Q: The target is an S-protein homolog from Handroanthus impetiginosus, possibly a single domain of it: MAHILKKSVLFFLLYQFFFLQPMAKKCFLTDRFEVHVLNALPPNSPPLFAHCASGDDDLGNRTLSYPNQEFHWSFCESILHNTFFFCTLSWGPKHTYLIAYKSGWNSKCPSFVCTFAAKTDGIYFSGEIPVALKKVINW

The starting binder is an antibody Fv: VH: EVQLVQSGAEVKKPGESLRISCKGSGYTFTEYYLTWVRQMPGKGLEWMGRIDPYNSKTNYSPSFQGHVTISADKSISTAYLQWSSLKASDTAMYYCARDNEFLISVFEYWGQGTLVTVSS VL: DIQMTQSPSSLSASVGDRVTITCRASQSIESLLNWYQQKPGKAPKLLIYAASTLQSGVPSRFSGSGSGTDFTLTISSLQPEDFATYYCQQGYDSSGITFGQGTKVEIK

Structure prediction before any mutation:
């Protein structure tokens, strides 16, 4: 009886350890990153359309209609270092393709937060907090 | 204004060592990969490899692995391409280029080129 | 490695002609193809990235199209300054970049 009860308690604790830790927003053996896509366009601009995906996941079509509207997502870096996300962004007649994250981007996003902002002349990026945007793509 | 300025032309003999340089300005050097490209006389462009100046991590084309060394000194915003023992077949124009990884290896800015001549 | 094959290897055309250059990848590279122009003695110049996006400052007579394995660079009305060699380059495998062998465009 005591022997059986000890094994049941151990199984329960191992269950909590293995299955509930991802729910606390921690990654197993890798870093967690967060990516933001922000409308930094003037008031009364056409909407910003964004479609972001990875190799296996489609994050859906997003419409960012007004200044400072954003969407973001987070993920665990793959243990195999093969994670990437890409986006297509459209604003009126302007469009671009961009890589929103790629394995090894600790060098670009030392804060573990990568921020992309669409402005009238292109796409701006910051990998630090507080955000310090620099242009990386022309429309 | 983004600029990549390469070191001057070199005339060498087989078996000699050489290091050529590429100095970046007008941008934060550690935020972009730097790529080296070879062009042999009358031939096309060949990607040799790249370096992340932030952490010195490199990737090499299989054709150049073990033949050249790519390095960087981020304190002076400079990347290097180095041979320990030159061959006559190393005679070529060598370009550096800034890799815009946000567009997946788009080479928007190039150095002016360094001509390396290796002859007996 | 992803092999990039350009066609033709050279061509001659008159000012005002429509010129078409093709690039074929040995496997799908989606739309991750770039085009460069190189004049003798000069570094390459980016013309088009992501198959069809025109680089800032490039004349609108240049256009690109395609996806998957087959890509096209078009010059709608050839100008004297367009004498050059043109290269495609895949950006799909960023650890193993490859260029096409080039297409030399000669005026007249």
């Amino acid at each position: 009886m005591a022997h059986i009860l000890k094994k049941s308690v151990l199984f329960f604790l191992l269950y909590q350890f293995f299955f509930l830790q991802p729910m606390a927003k921690k990654c197993f053996l890798t870093d967690r990153f967060e990516v933001h896509v922000l409308n930094a366009l003037p008031p009364n601009s056409p909407p910003l359309f964004a479609h972001c995906a990875s190799g296996d996941d489609d994050l859906g079509n997003r419409t960012l209609s007004y200044p400072n509207q954003e969407f973001h997502w987070s993920f665990c870096e793959s243990i195999l270092h093969n994670t990437f996300f890409f986006c297509t962004l459209s604003w009126g007649p302007k469009h671009t393709y961009l890589i929103a994250y790629k394995s090894g981007w600790n060098s670009k996003c030392p804060s573990f937060v990568c921020t992309f902002a669409a402005k009238t002349d292109g796409i701006y990026f910051s990998g630090e907090i507080p955000v310090a945007l620099k242009k990386v793509i022309n429309w | 204004e983004v600029q990549l300025v390469q070191s001057g032309a070199e005339v060498k003999k087989p078996g000699e060592s050489l290091r050529i340089s590429c100095k970046g300005s007008g941008y934060t050097f550690t935020e972009y990969y730097l790529t080296w490209v070879r062009q042999m006389p009358g031939k096309g462009l060949e990607w040799m490899g790249r370096i992340d100046p932030y952490n010195s991590k490199t990737n090499y084309s299989p054709s150049f692995q073990g033949h050249v060394t790519i390095s960087a000194d981020k304190s002076i915003s400079t990347a290097y391409l180095q041979w320990s023992s030159l061959k006559a077949s190393d005679t070529a124009m060598y370009y550096c280029a800034r890799d815009n990884e946000f567009l997946i290896s788009v080479f928007e800015y190039w150095g002016q080129g360094t001509l390396v001549t290796v002859s007996s | 490695d992803i092999q990039m094959t350009q066609s033709p290897s050279s061509l001659s055309a008159s000012v005002g002609d429509r010129v078409t250059i093709t690039c074929r990848a040995s496997q799908s590279i989606e739309s991750l193809l770039n085009w460069y122009q190189q004049k003798p003695g000069k570094a390459p110049k980016l013309l088009i990235y992501a198959a069809s996006t025109l680089q800032s400052g490039v004349p609108s007579r240049f256009s690109g199209s395609g996806s998957g394995t087959d890509f096209t660079l078009t010059i709608s009305s050839l100008q004297p300054e367009d004498f050059a060699t043109y290269y495609c380059q895949q950006g799909y495998d960023s650890s193993g970049i490859t260029f096409g062998q080039g297409t030399k465009v000669e005026i007249k």

Where does it sit?

A: On target strands carrying Phe84, Phe86, Tyr97, Ile99, Lys102, Phe116, Phe125 and Lys134 to Asn138, beside loop residues Trp105, Ser107 and Lys108. All structures and binding effects here are computed, not measured. Numbering is sequential along each chain, and residues without a heavy-chain or light-chain label are the target's. Each round modifies the incumbent, the best design so far, and is compared with it.

Q: In CDR-H3, heavy-chain Asn100 hydrogen-bonds to the Val136 backbone. Say whether heavy-chain N100I raises binding.

A: It doesn't; predicted binding falls sharply, and the antibody finds no reliable placement. Isoleucine's side chain cannot hydrogen-bond, so a polar anchor is probably lost.

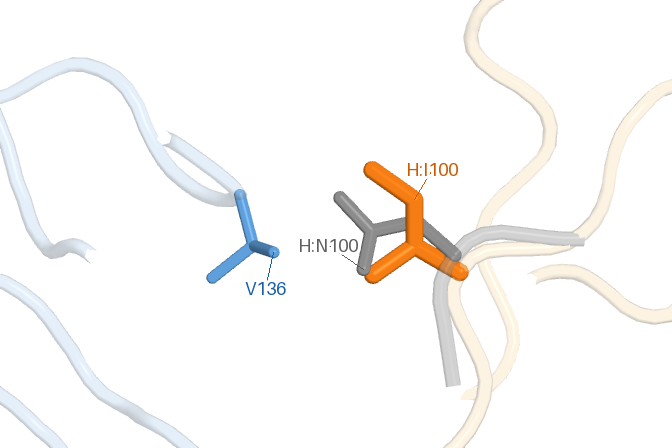
Heavy-chain N100I near Val136, with old side chains gray, new ones orange and target residues blue. Each close-up shows one of several predicted models, with close polar atoms joined by dashes; some don't hold up in repeat predictions, and the text doesn't count them.

Q: Heavy-chain Asp52, in CDR-H2, grazes Ser107. Heavy-chain Phe102 pairs backbones with Ile99 and nestles among Trp105, Lys108, Phe116, Phe125, Val136 and Ile137, while heavy-chain Ile104 touches Tyr97 and Ile99. What happens with heavy-chain D52F, F102R and I104R?

A: Predicted binding gets much weaker, with no dependable pose. Arginine in that largely hydrophobic pocket is a plausible cause, though the three mutations cannot be separated.

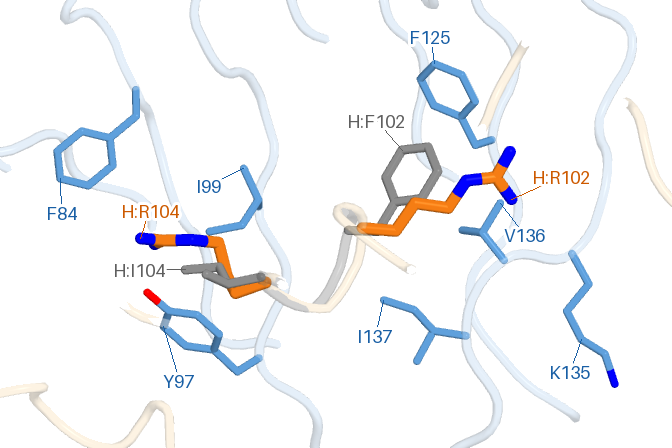
Heavy-chain F102R and I104R overlaid near Tyr97, Ile99, Phe125 and Ile137.

Q: Heavy-chain Leu103 rests on Ile137, and light-chain Leu32, in CDR-L1, on Tyr97. Up, down or flat for heavy-chain L103K with light-chain L32I?

A: Down, in the prediction, and the placement is uncertain. Charge may suit Ile137 poorly, or the differently branched isoleucine may fit Tyr97 less well.

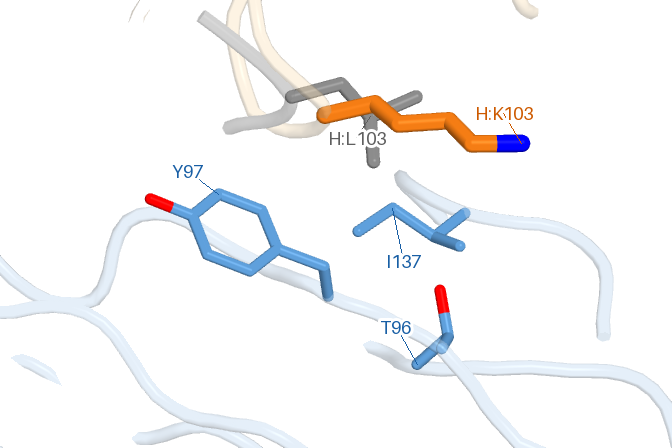
Heavy-chain L103K near Thr96, Tyr97 and Ile137.

Q: In CDR-H1, heavy-chain Thr28 hydrogen-bonds to Lys134. Would heavy-chain T28I lose grip?

A: No, its predicted grip tightens greatly, making it the incumbent. The isoleucine only brushes Ser107, but the antibody shifts. Heavy-chain Glu31 trades its Lys134 salt bridge for one with Lys108 and hydrogen-bonds to Ser107. Lys102 gains a hydrogen bond from the heavy-chain Thr30 backbone and no longer sits near the like-charged heavy-chain Arg50. The benefit probably comes from this repositioning.

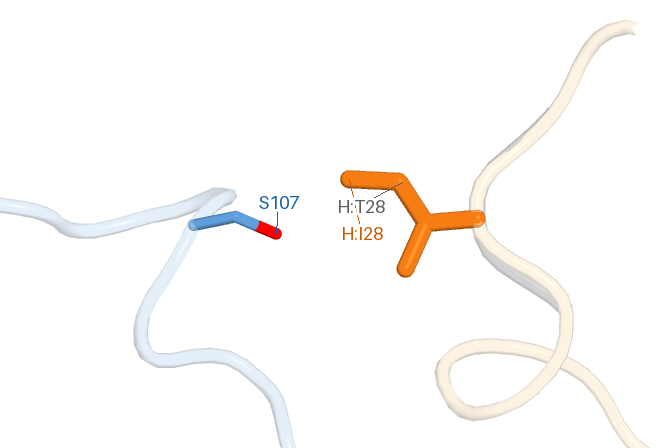
Heavy-chain T28I near Ser107, with the old binder laid onto the new pose.

Q: Heavy-chain Ile28 skims Ser107, heavy-chain Asp52 now forms a salt bridge with Lys102, and heavy-chain Glu101 forms one with Lys108. Should I expect heavy-chain I28L, D52T and E101P to leave binding intact, or change it?

A: Expect a large change for the worse, with no settled pose. Two acids facing lysines disappear together, and proline may distort CDR-H3.

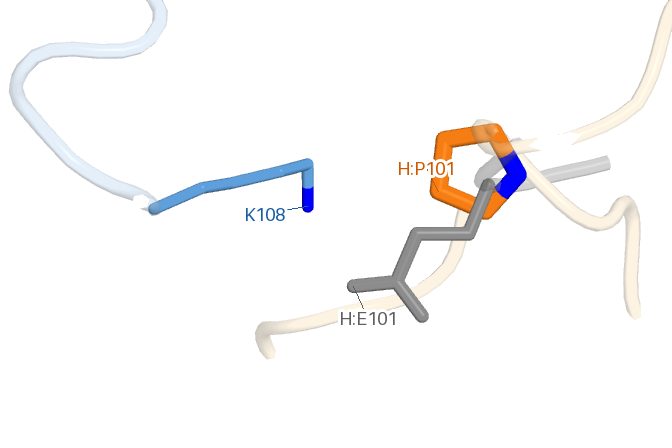
Heavy-chain E101P near Lys108.

Q: Heavy-chain Glu101 pairs with Lys108, and heavy-chain Phe102 fills the pocket by Trp105. Would heavy-chain E101D with F102S hurt the grip?

A: Yes, modelled binding weakens severely and the pose is unresolved. Aspartate keeps the charge with less reach, while serine would leave the pocket mostly empty, which seems the likelier problem.

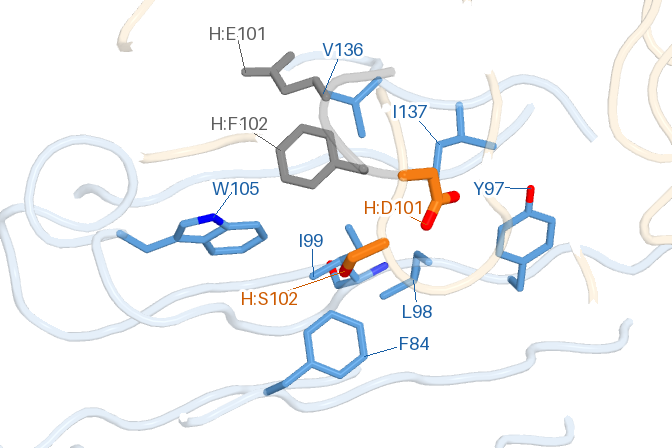
Heavy-chain F102S and E101D overlaid near Ile99, Trp105, Val136 and Ile137.

Q: Heavy-chain Glu31 engages Ser107 and Lys108, heavy-chain Ile104 touches Phe86 and Ile99, and light-chain Leu32 touches Tyr97. Say whether heavy-chain E31D and I104L with light-chain L32F raise binding.

A: They do in the prediction, and all three carry forward. Light-chain Phe32 spans Phe86 and Tyr97, heavy-chain Leu104 meets Phe84 and Ile99, and the heavy-chain Asp31 backbone hydrogen-bonds to Lys108. The pose moves again, bringing heavy-chain Ile28 onto Lys134 and taking heavy-chain Asp52 from Lys102 to Ser107. Fuller coverage of the aromatic patch may help, but no mutation can be credited alone.

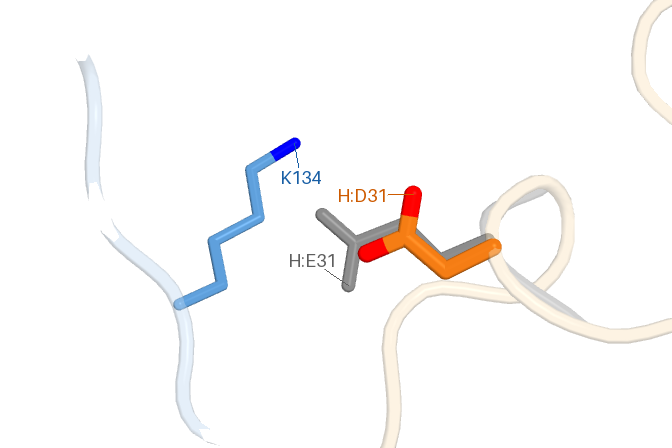
Heavy-chain E31D near Lys134, with the old binder laid onto the new pose.

Q: Heavy-chain Phe102 occupies its pocket, and heavy-chain Leu104 lies against Phe84 and Ile99. What happens if we go with heavy-chain F102W and L104F?

A: Predicted binding gets far weaker. Yet the tryptophan keeps the same partners, and the new phenylalanine adds Phe86 and Tyr97. The contacts don't explain the loss; crowding by larger rings is one possibility.

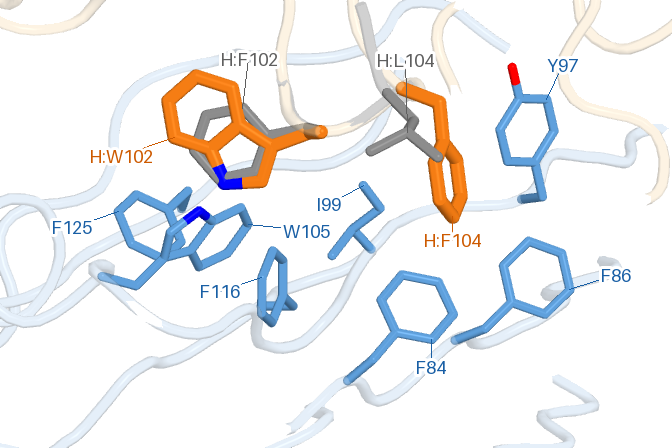
Heavy-chain F102W and L104F among Phe84, Phe86, Tyr97, Trp105 and Phe116.

Q: Heavy-chain Leu103 sits against Tyr97 and Ile137, with a backbone hydrogen bond to Tyr97. Up, down or flat for heavy-chain L103Y?

A: Far down, as modelled, with no trustworthy placement. The long, rigid tyrosine probably fits poorly where leucine does, and may disturb the backbone bond.

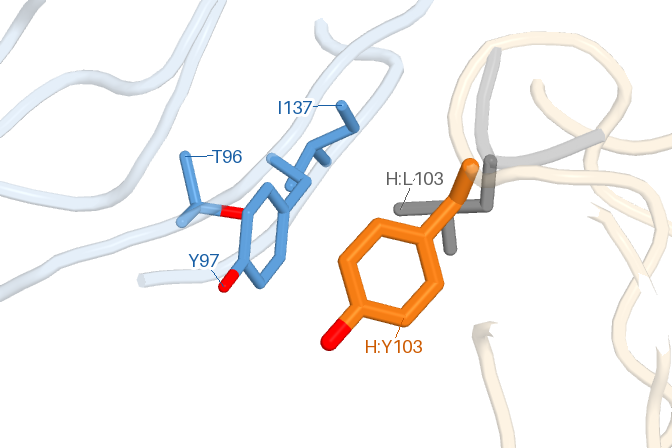
Heavy-chain L103Y near Thr96, Tyr97 and Ile137.

Q: Heavy-chain Leu104 contacts Phe84 and Ile99. Would heavy-chain L104K lose grip?

A: No, its predicted grip stays about the same, so the incumbent stands. Lysine loses Phe84 and approaches the like-charged Lys102, but still touches Ile99. Its hydrocarbon stem may partly stand in for leucine.

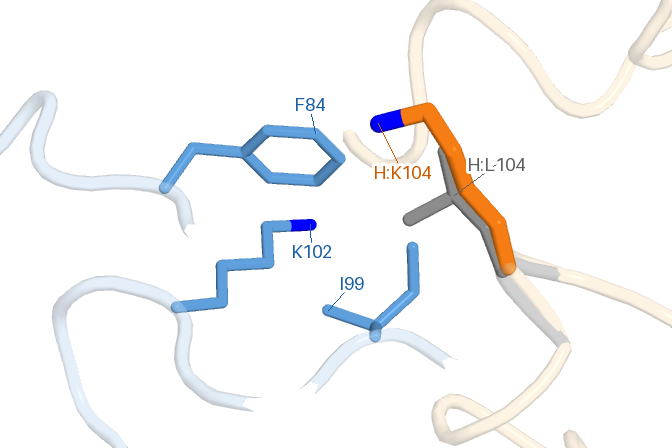
Heavy-chain L104K near Phe84, Ile99 and Lys102.

Q: The heavy-chain Asp31 backbone hydrogen-bonds to Lys108, and heavy-chain Asp52 bonds to Ser107. Should I expect heavy-chain D31H with D52E to change binding?

A: Expect it to stay roughly intact, so neither is kept. Both hydrogen bonds survive, the histidine reaches Phe125, and heavy-chain Glu101 switches its salt bridge from Lys108 to Lys102. A backbone bond can persist with different side chains, which may explain some of this tolerance.

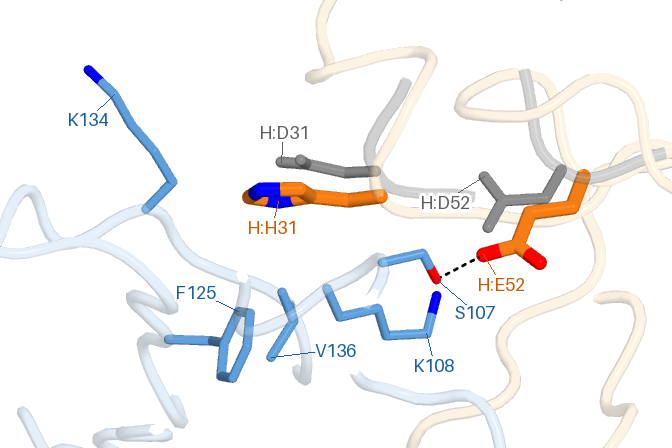
Heavy-chain D31H and D52E near Ser107, Lys108 and Phe125.

Q: Heavy-chain Tyr32 lightly touches Lys135 and Val136, and heavy-chain Asp52 hydrogen-bonds to Ser107. Would heavy-chain Y32L with D52G hurt the grip?

A: Yes, predicted binding weakens. Neither replacement keeps a lasting contact with the target. Glycine has no side chain to offer Ser107, though losing the tyrosine may matter too.

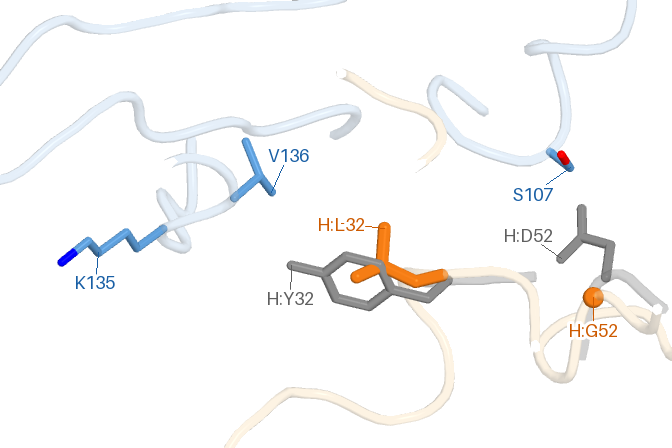
Heavy-chain Y32L and D52G near Ser107, Lys135 and Val136.

Q: Heavy-chain Glu101 forms a salt bridge with Lys108, next to heavy-chain Phe102 in the pocket. Say whether heavy-chain E101Q with F102L raises binding.

A: It doesn't; computed binding drops steeply and the pose is unclear. Glutamine removes the charge, and leucine, although hydrophobic, may be too small to replace the ring.

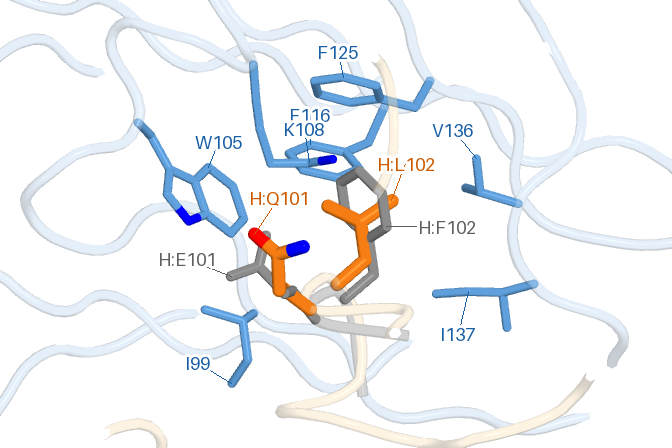
Heavy-chain F102L and E101Q near Trp105, Lys108, Phe116 and Phe125.

Q: Heavy-chain Ile28 leans on Lys134, heavy-chain Tyr32 skims Lys135 and Val136, and heavy-chain Phe102 sits in the pocket. What happens with heavy-chain I28V, Y32K and F102L?

A: Predicted binding gets much weaker, again without a clear placement. Sharing F102L with the previous round makes the missing ring a suspect, but adding lysine near Lys135 could also hurt.

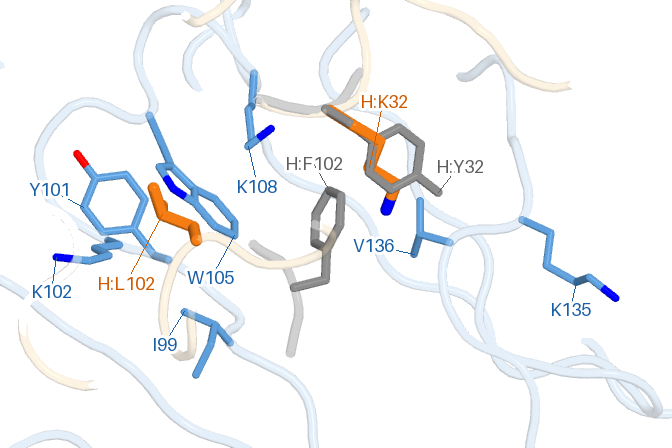
Heavy-chain F102L and Y32K overlaid near Ile99, Trp105, Lys135 and Val136.

Q: In CDR-L2, light-chain Ala50 touches Tyr97. Up, down or flat for light-chain A50L?

A: Down, by prediction. The leucine still meets Tyr97, but heavy-chain Leu103 loses its packing and backbone bond there, and light-chain Phe32 loses Phe86. The extra bulk apparently displaces neighbouring contacts.

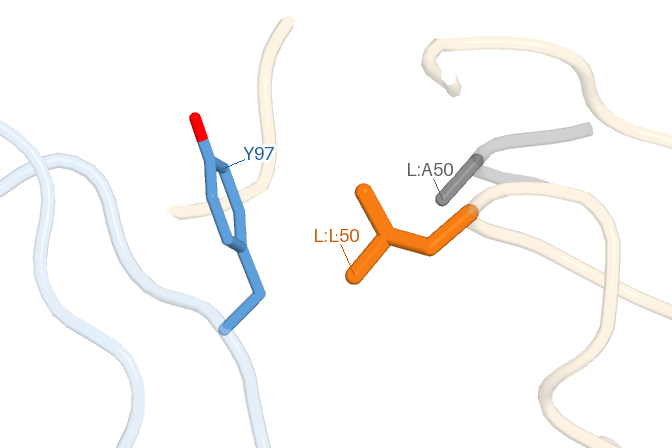
Light-chain A50L near Tyr97.

Q: Heavy-chain Leu34 has no stable target contact, while heavy-chain Glu101 lies along Lys108 in a salt bridge. Would heavy-chain L34I with E101L lose grip?

A: No, the modelled grip tightens greatly, and this becomes the incumbent. Heavy-chain Leu101 packs against Trp105 and Lys108. That lysine gains a salt bridge with heavy-chain Asp52, packing from heavy-chain Tyr33 and a backbone bond from heavy-chain Thr30, while leaving heavy-chain Asp31 and Phe102. Light-chain Ser94 loses its bond to Lys102. Leucine plausibly adds hydrophobic contact while another acid takes over the charge pairing. Heavy-chain Ile34 stays off the target but could contribute indirectly.

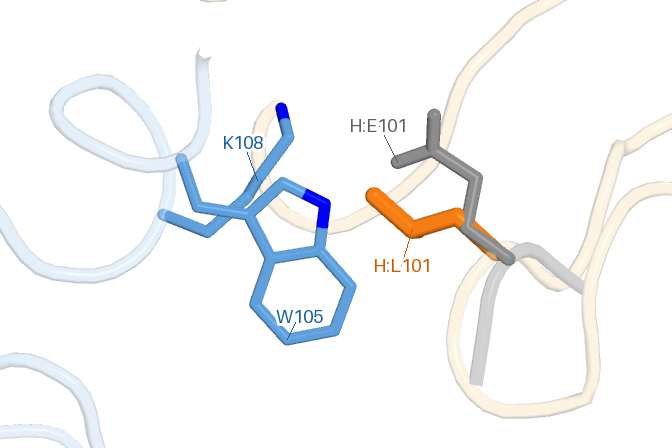
Heavy-chain E101L near Trp105 and Lys108.

Q: Heavy-chain Asp52 engages Ser107 and Lys108, heavy-chain Tyr54 rests on Ser107, and heavy-chain Leu104 touches Phe84, Ile99 and Lys102. Should I expect heavy-chain D52P, Y54N and L104F to change binding?

A: Expect it to become far worse, with no reliable pose. CDR-H2 gives up both its acid and its ring, probably loosening its hold on the target loop, and the phenylalanine may add crowding.

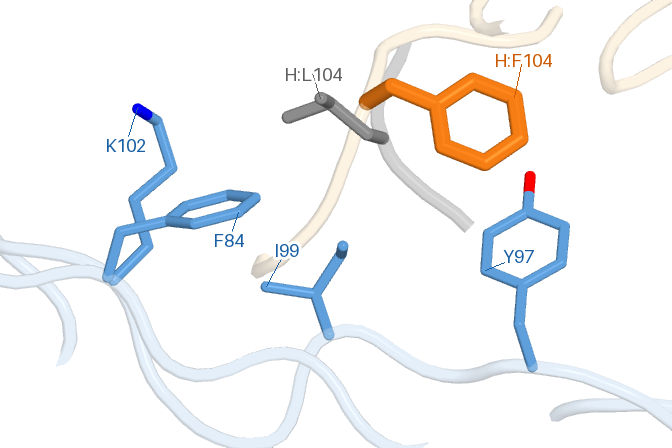
Heavy-chain L104F overlaid near Phe84, Tyr97, Ile99 and Lys102.

Q: Which design is best overall?

A: The one carrying heavy-chain T28I, E31D, L34I, E101L and I104L with light-chain L32F. It is predicted to bind far better than the start, with a confidently modelled interface: VH: EVQLVQSGAEVKKPGESLRISCKGSGYIFTDYYITWVRQMPGKGLEWMGRIDPYNSKTNYSPSFQGHVTISADKSISTAYLQWSSLKASDTAMYYCARDNLFLLSVFEYWGQGTLVTVSS VL: DIQMTQSPSSLSASVGDRVTITCRASQSIESFLNWYQQKPGKAPKLLIYAASTLQSGVPSRFSGSGSGTDFTLTISSLQPEDFATYYCQQGYDSSGITFGQGTKVEIK

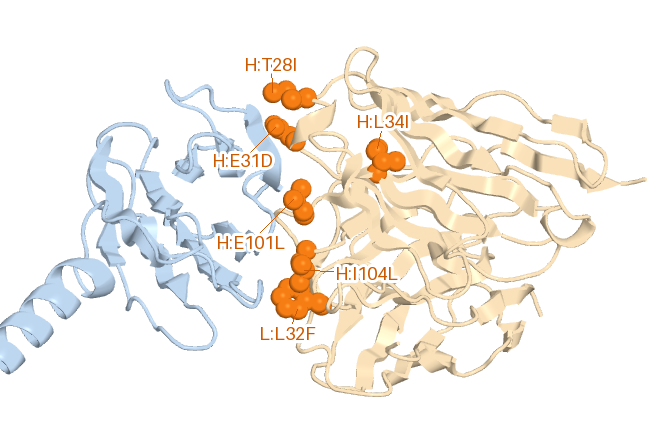
The final complex, with the target pale blue, the binder pale orange and side chains changed from the start as orange spheres.

Q: What does this target want from a binder?

A: The predictions favor a hydrophobic CDR-H3 anchored to the target's backbone. Heavy-chain Asn100 bonds to Val136, heavy-chain Leu101 covers Trp105, and heavy-chain Leu103 fits against Tyr97 and Ile137. Heavy-chain Phe102 pairs with Ile99 and fills the pocket. Every variant replacing it fares much worse, although each has other mutations too.

Around that core, they favor an aromatic light-chain residue 32 over Phe86 and Tyr97, a small light-chain residue 50, and an acid at heavy-chain 52 for Ser107 and Lys108. Isoleucine beats threonine at heavy-chain 28, apparently through the pose. Heavy-chain 31 and 104 look more forgiving.

They argue against losing the polar side chain at heavy-chain 100, stripping CDR-H2 of its contacts, or enlarging heavy-chain 103 or light-chain 50. On this surface, fit seems to matter more than extra bulk.